# Mutating an antibody Fv against ribosomal protein L7/L12

The target is 50S ribosomal protein L7/L12 from Marispirochaeta, possibly a single domain of it.

Target sequence: MARAKSYYFIIDRLTPEKALLLKRGLLELSAVTDVKVDTRTSLAEVKATRKIEEDVKTACSLAGLELRTRIDRKDF

Starting Fv, numbered sequentially along each chain: VH: EVQLVESGGGLVQPGGSLRLSCAASGFTSRLSYMHWVRQAPGKGLEWVSAILIIIGATYYADSVKGRFTISRDNSKNTLYLQMNSLRAEDTAVYYCAREIFSEDSFPIGMDVWGQGTLVTVSS VL: DIQMTQSPSSLSASVGDRVTITCQASQDISKKLNWYQQKPGKAPKLLIYDATTLHTGVPSRFSGSGSGTDFTFTISSLQPEDIATYYCQQSYENSLTFGQGTKVEIK

Backbone model:
């Protein structure tokens, strides 16, 4: 069983409404165990059991958002 | 050690323009905000503008929108504030400041400040 | 914009006194509140972030509490070097705002 890991993304054009849409869309995926979205900083944390960048891109597009970049630990 | 040094302040007439610079050294994180904060003589702190470095998103106080532009030269690690249509009420010491993120997505506030540069708008 | 109302605007106290400053936000900002110290002629210095967390190197006599709209900053035992103006600042949204400041003096 793969352990969930945190993946971090910067997502442009966030609003509280669109953040909720993004969270709901991502939580429908079986690989995703948790989602946190911060509208001030544009930072999203997705806990998932596999790499999910392409799924995040898709979920952003459906919510009217733009995935800007993935964040690596070295960026902190 | 991160250090910030502002420059470009001076005396300017109302309606004039001035560009402030903030040179950063020792800076390591692109997941950060850079800010301009001003303080009129004898008054409190007033936030002016910010840029989120990693994506280039910019934010402005209502009092300066349309007149001031924040920007960054990535190659020189330098923050700028272009100030146009200056007014007497823009007279202040202008600070640049860094706000960095934690791994828990909580910015830790403005943890590094420059010494400030004085802008005087007077005829 | 989120209005930050600081109280009192100034105070005078003796060395060793407990000093309390309050900050009220015009809306719920969770714990997204920072405290800064500014000594005369100097740039501000971050003391506390996220309402309660001491920044590295800040003496333990400084503390913060609160969440939502009501926040408190405390100096447990005022020292001569604590003469300064103290500011709260919300970090809840990108349009940041500071309180008006509280000037602290020694009697």
């Amino acid at each position: 069983m793969a352990r969930a890991k945190s993946y971090y993304f910067i997502i442009d054009r966030l609003t509280p409404e669109k953040a909720l849409l993004l969270k709901r869309g991502l939580l429908e995926l079986s690989a995703v165990t948790d989602v946190k979205v911060d509208t001030r900083t544009s930072l999203a944390e997705v806990k998932a059991t596999r790499k999910i960048e392409e799924d995040v891109k898709t979920a952003c597009s459906l919510a009217g958002l733009e995935l800007r970049t993935r964040i690596d630990r070295k960026d902190f | 050690e991160v250090q910030l040094v502002e420059s470009g302040g001076g005396l300017v007439q109302p309606g004039g323009s001035l560009r402030l610079s903030c040179a950063a050294s020792g800076f390591t994180s692109r997941l950060s905000y850079m800010h301009w904060v001003r303080q009129a003589p004898g008054k409190g702190l007033e936030w002016v503008s910010a840029i989120l470095i990693i994506i280039g998103a910019t934010y402005y106080a209502d009092s300066v929108k349309g007149r001031f532009t924040i920007s960054r030269d990535n190659s020189k690690n330098t923050l700028y504030l272009q100030m146009n249509s200056l007014r007497a009420e823009d007279t202040a010491v202008y600070y640049c400041a860094r706000e960095i993120f934690s791994e828990d997505s909580f910015p830790i506030g403005m943890d590094v400040w420059g010494q400030g540069t004085l802008v005087t708008v007077s005829s | 914009d989120i209005q930050m109302t600081q109280s009192p605007s100034s105070l005078s106290a003796s060395v060793g006194d407990r000093v309390t400053i309050t900050c009220q936000a015009s809306q719920d900002i969770s714990k997204k509140l920072n405290w800064y110290q500014q000594k005369p002629g100097k740039a501000p210095k971050l003391l506390i972030y996220d309402a309660t967390t001491l920044h590295t190197g800040v003496p333990s006599r400084f503390s913060g509490s609160g969440s939502g709209t009501d926040f408190t900053f405390t100096i447990s035992s005022l020292q001569p070097e604590d003469i300064a103006t103290y500011y709260c600042q919300q970090s809840y949204e990108n349009s940041l705002t500071f309180g008006q400041g509280t000037k602290v003096e020694i009697k």

All structures and binding effects here come from computation rather than measurement.

## Step 1: heavy I100K

What happens when lysine replaces this CDR-H3 isoleucine in the starting design?

Result: Predicted affinity is higher, and this variant becomes the parent, the design on which further mutations are made. Neither side chain steadily touches the target. Heavy E103 gains packing against target R73, so the benefit may be indirect.

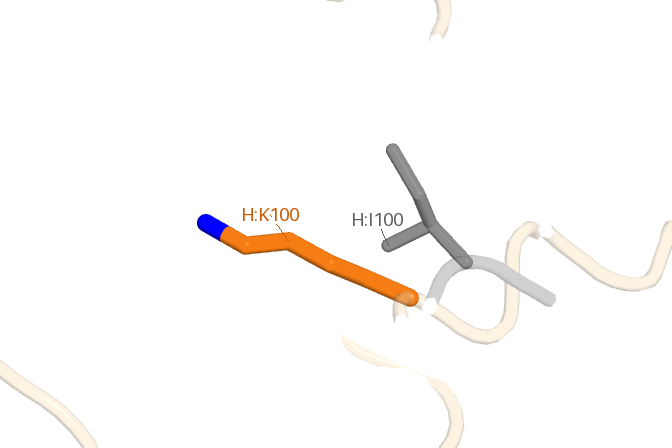
Heavy I100K, with no target residue near enough to draw; close-ups show old side chains in gray, new ones in orange and target residues in blue. Dashes in these pictures mark polar contacts in a single prediction; the text goes by what most predictions agree on, which may be fewer bonds.

## Step 2: heavy F101S and P107R

How does CDR-H3 respond to a serine and an arginine at these positions?

Result: Predicted affinity is much lower, and the complex cannot be modelled confidently. In the parent, heavy F101 lies against target T41, L43 and F76, and heavy P107 against target R40 and T41. Lost nonpolar surface or a positive charge beside R40 could be responsible.

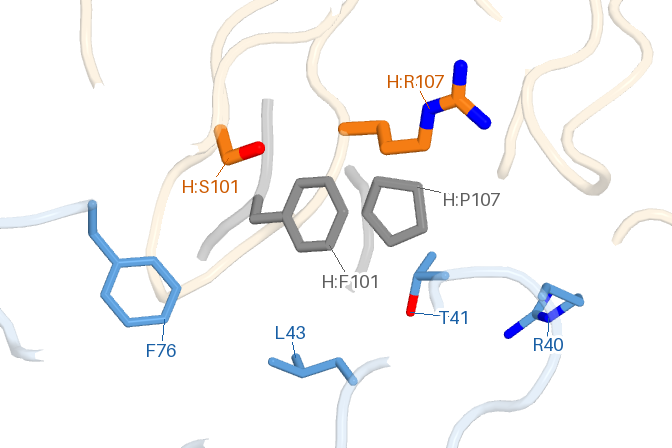
Heavy F101S and P107R with target R40, T41, L43 and F76.

## Step 3: heavy Y33F and P107R

What if the same arginine is paired with removal of a CDR-H1 hydroxyl?

Result: This variant is predicted to bind far more weakly. Heavy F33 still touches target T41 but loses the tyrosine's packing and backbone hydrogen bond with target R40. Heavy R107 sits close to R40, whose salt bridge with heavy E99 disappears. Charge repulsion is a plausible cause, though neither mutation is tested alone.

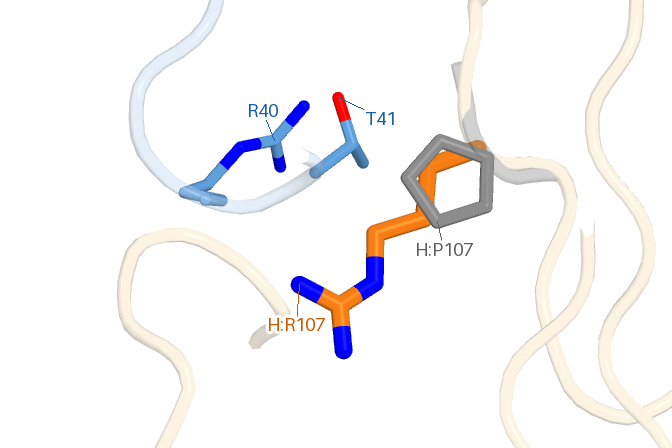
Heavy P107R with target R40 and T41.

## Step 4: heavy E99T

Can threonine stand in for this CDR-H3 glutamate?

Result: Predicted affinity is far lower, and no reliable binding orientation emerges. Heavy E99 forms a salt bridge with target R40, which the shorter, neutral threonine cannot supply. This single mutation suggests that the charge pair anchors the interface.

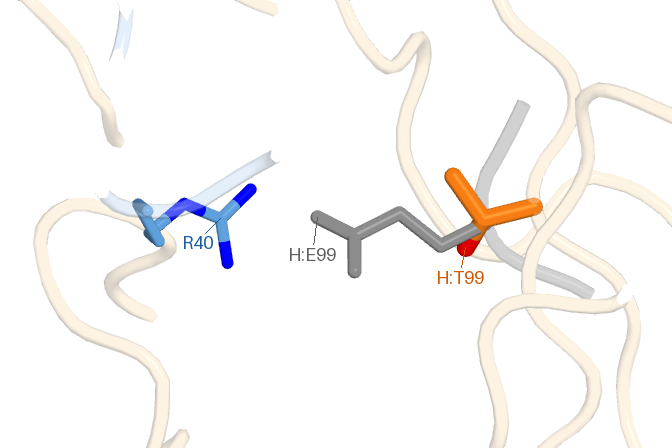
Heavy E99T with target R40.

## Step 5: heavy F101L and light Y92L

What follows when an aromatic residue in each CDR3 becomes leucine?

Result: Predicted affinity is about the same, so the parent stays. Heavy L101 keeps target T41 but loses L43 and F76, while light 92 only grazes target R40 either way. New packing of heavy L31 on target I71 and heavy L52 on T41 may compensate.

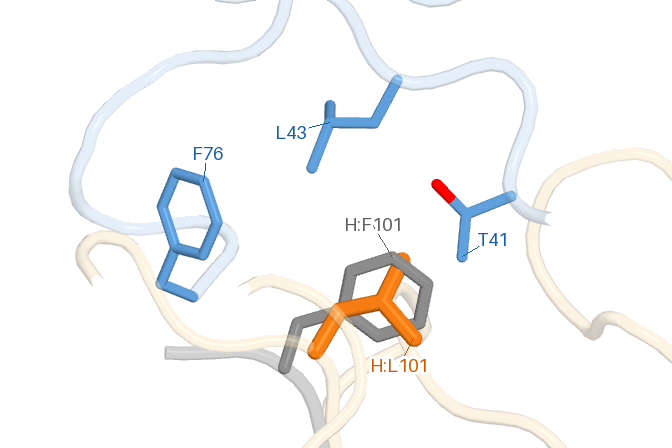
Heavy F101L with target T41, L43 and F76.

## Step 6: heavy R30S and light N94S

How do serines fare at these CDR-H1 and CDR-L3 positions?

Result: The pair is predicted to bind more weakly. Heavy S30 loses the salt bridge to target D75. Light N94 packs against target R40 and makes hydrogen bonds to it, including its backbone, whereas serine hardly reaches it. Light L96 gains contact with R40, but heavy F101 loses target L43. Either serine could account for the decline.

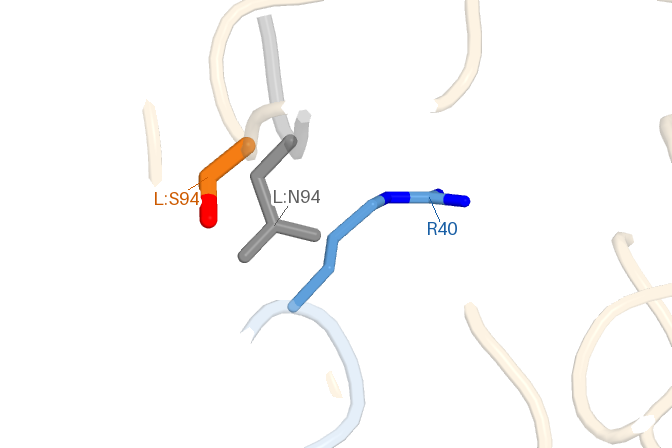
Light N94S with target R40.

## Step 7: light Y92Q

What does glutamine do in place of this CDR-L3 tyrosine?

Result: Predicted affinity is essentially unchanged, and the parent is kept. Both residues merely brush target R40, which may explain the tolerance. A salt bridge appears between light K32 and target D38 without a net benefit.

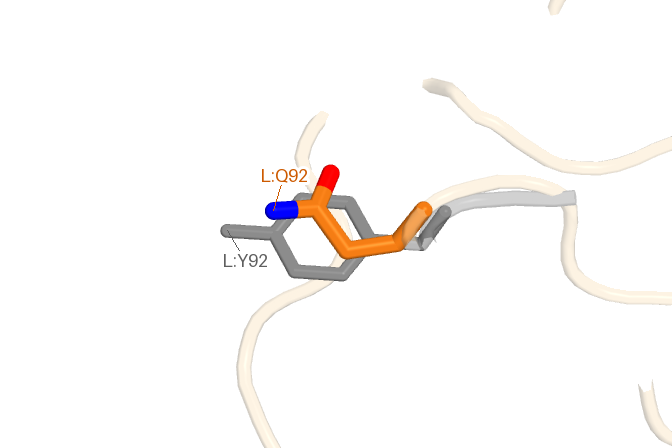
Light Y92Q, with no target residue near enough to draw.

## Step 8: heavy F106I and light Y92F

What comes of these two hydrophobic substitutions in the CDR3 loops?

Result: Predicted affinity is much lower. Heavy F106 rests on target Y8, L43 and F76, but isoleucine finds no stable contact, and light 92 stays peripheral. Heavy F101 also loses L43 and F76, and heavy Y33 loses target T41. Heavy S105 gains L43 and heavy L31 gains target I71, apparently too little to offset the lost aromatic packing.

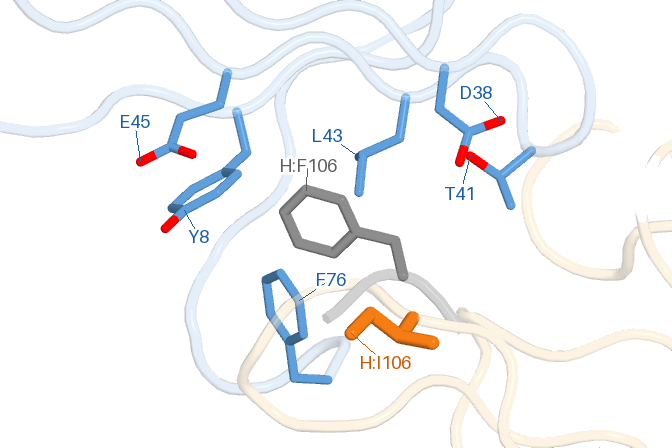
Heavy F106I with target Y8, D38, T41, L43, E45 and F76.

## Step 9: heavy R30E and E99K

What happens when charges in CDR-H1 and CDR-H3 are reversed?

Result: The variant is predicted to bind much more weakly, with no dependable model of the complex. In the parent's arrangement, heavy E30 would face target D75 and heavy K99 would face target R40, turning both salt bridges into likely repulsions. Step 4 suggests that losing E99 could be enough.

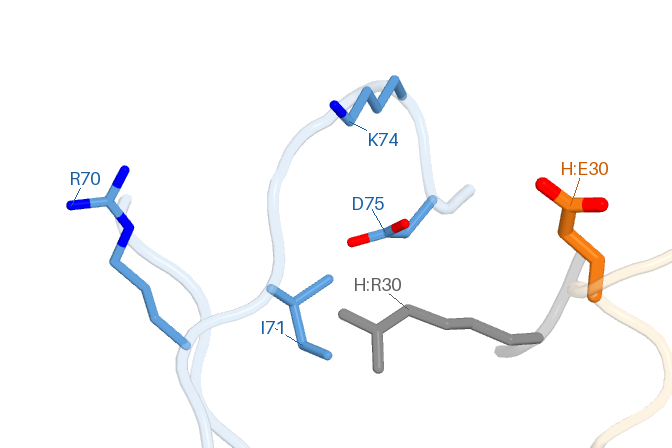
Heavy R30E, laid onto the parent's pose, with target R70, I71, K74 and D75.

## Step 10: heavy E103P and I108L

How does the design respond to a proline and a leucine in CDR-H3?

Result: Predicted affinity is higher, and both mutations enter the parent. Heavy P103 gives up the salt bridge to target R73 but keeps packing on R73 and F76, adding packing and a backbone hydrogen bond with target Y8. Heavy 108 makes no lasting contact before or after. Proline may steady the loop, though its effect is not isolated.

Elsewhere, heavy L31 and L52 gain target I71 and T41, respectively. The gain comes despite heavy R30 losing target D75, heavy Y33 losing T41, and light N94 losing its bond to the target R40 backbone.

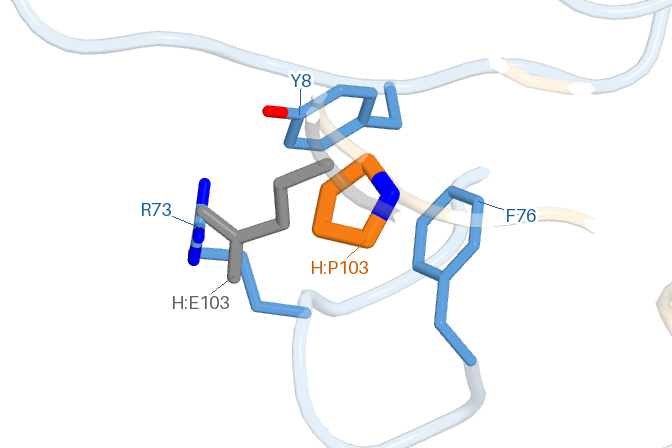
Heavy E103P with target Y8, R73 and F76.

## Step 11: light S91W

What is the effect of tryptophan at this CDR-L3 position?

Result: Predicted affinity is far lower, and the binder's placement becomes uncertain. Light S91 only just touches target R40 in the parent. A bulky indole may crowd that arginine or distort the neighbouring loops.

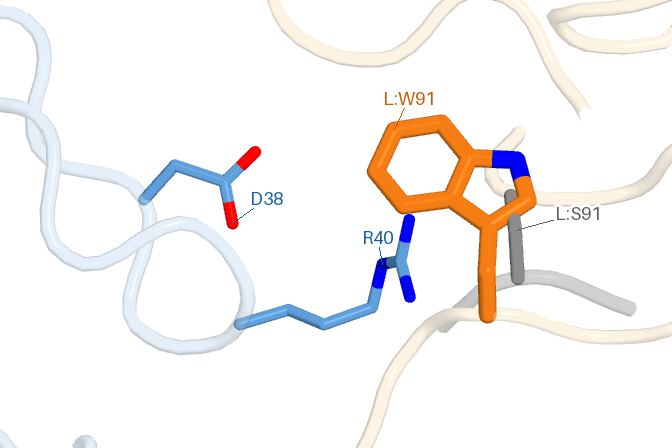
Light S91W with target D38 and R40.

## Step 12: heavy Y33G

What if this CDR-H1 side chain is removed altogether?

Result: Predicted affinity is lower. Glycine loses the tyrosine's packing and backbone hydrogen bond with target R40. Heavy I55 also loses target I10, and heavy P103 its bond to target Y8. New contacts, including light K32 with target D38 and light S91 with R40, apparently cannot replace a ring here.

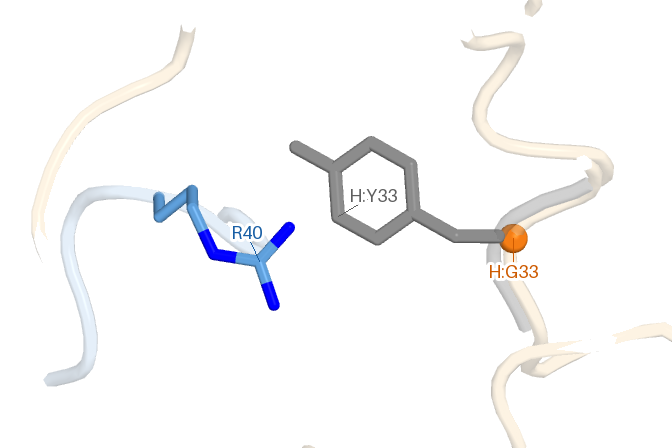
Heavy Y33G with target R40.

## Step 13: heavy L52S and F106P

How do a CDR-H2 serine and another CDR-H3 proline fare together?

Result: This design is predicted to bind more weakly. Heavy S52 leaves target T41, and heavy P106 retains none of the phenylalanine's contacts with target Y8, K36, D38 and L43. Heavy F101 again loses target L43 and F76, and heavy S29 its bond to target D75. Light N94 gains a bond to target R40, but the reduced packing probably matters more.

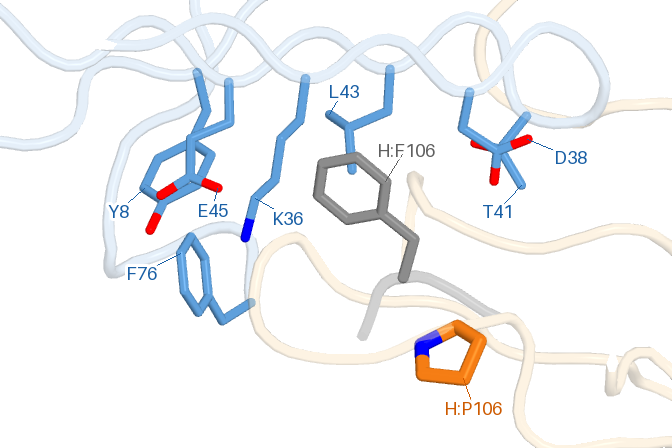
Heavy F106P with target Y8, K36, D38, T41, L43, E45 and F76.

## Step 14: light N94W

What does tryptophan do at this CDR-L3 position?

Result: The variant is predicted to bind more tightly and becomes the parent. Light N94 now scarcely touches target R40, whereas W94 packs against it and forms a hydrogen bond to its backbone. An indole suits arginine's long side chain and flat charged end, which may explain the gain. Heavy Y33 shifts from R40 to target T41, heavy L52 leaves T41, and heavy L31 adds a backbone bond with target D75.

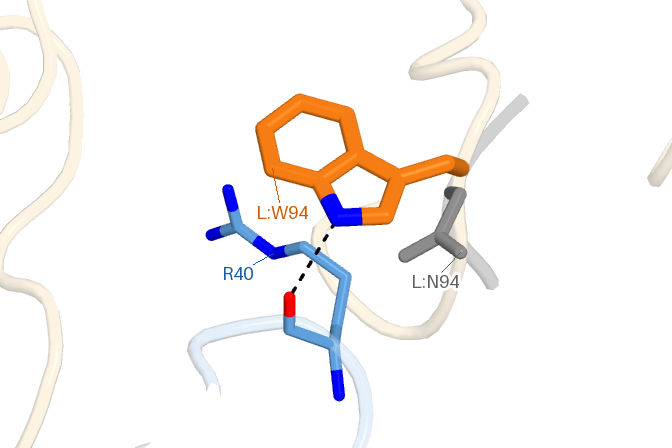
Light N94W with target R40.

## Step 15: heavy Y33F, heavy F106I and light Y92D

What happens when these CDR-H1, CDR-H3 and CDR-L3 mutations are combined?

Result: Predicted affinity is higher, and all three are kept. Heavy F33 still packs on target T41 but loses the hydrogen bond. Heavy I106 gives up target K36, D38, L43 and E45, while light D92 remains at the fringe of target R40. Heavy S105 gains target Y8 and F76 as heavy P103 loses its Y8 bond and F76 packing, and heavy I54 gains target T69.

These contacts do not clearly explain the improvement. Y33F and F106I accompanied large losses in steps 3 and 8, so their effects may depend on the other mutations present.

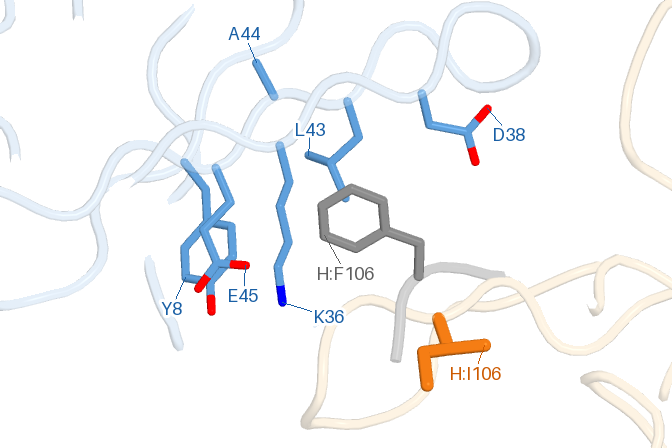
Heavy F106I with target Y8, K36, D38, L43, A44 and E45.

## The final design

The best design comes from step 15 and is predicted to bind far more tightly than the start, with a confidently modelled interface. It carries heavy Y33F, I100K, E103P, F106I and I108L, plus light Y92D and N94W.

Final sequence: VH: EVQLVESGGGLVQPGGSLRLSCAASGFTSRLSFMHWVRQAPGKGLEWVSAILIIIGATYYADSVKGRFTISRDNSKNTLYLQMNSLRAEDTAVYYCAREKFSPDSIPLGMDVWGQGTLVTVSS VL: DIQMTQSPSSLSASVGDRVTITCQASQDISKKLNWYQQKPGKAPKLLIYDATTLHTGVPSRFSGSGSGTDFTFTISSLQPEDIATYYCQQSDEWSLTFGQGTKVEIK

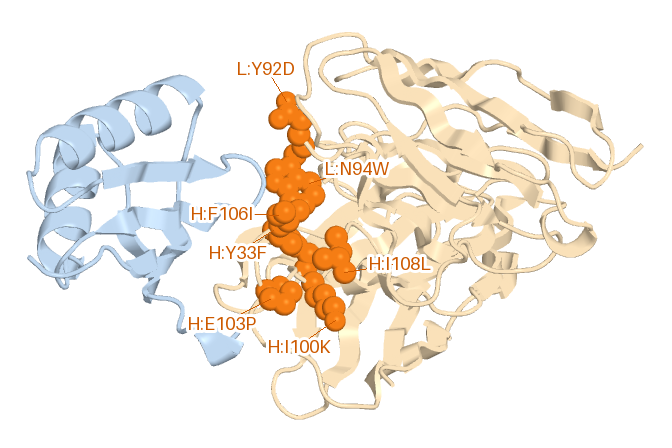
The final complex, with the target pale blue, the binder pale orange and side chains that differ from the start as orange spheres.

## What this target wants from a binder

The predictions favor surrounding target R40 with a glutamate at heavy 99, a tryptophan at light 94 and a small residue at light 91. They also favor nonpolar cover for target T41, L43 and F76, supplied by a ring at heavy 33, phenylalanine or possibly leucine at heavy 101, and proline at heavy 107.

In the final model, hydrophobic heavy L31, L52, I54 and I55 cover target I10, R68, T69 and I71. Heavy R30 and light K32 pair with target D75 and D38, though these bridges come and go. Lysine at heavy 100 and the P103/L108 pair are favored, perhaps for loop shape. Light 92 appears tolerant, and heavy 106 depends on context.

The predictions argue against removing E99, placing positive charge beside target R40, adding bulk at light 91, or stripping the ring from heavy 33.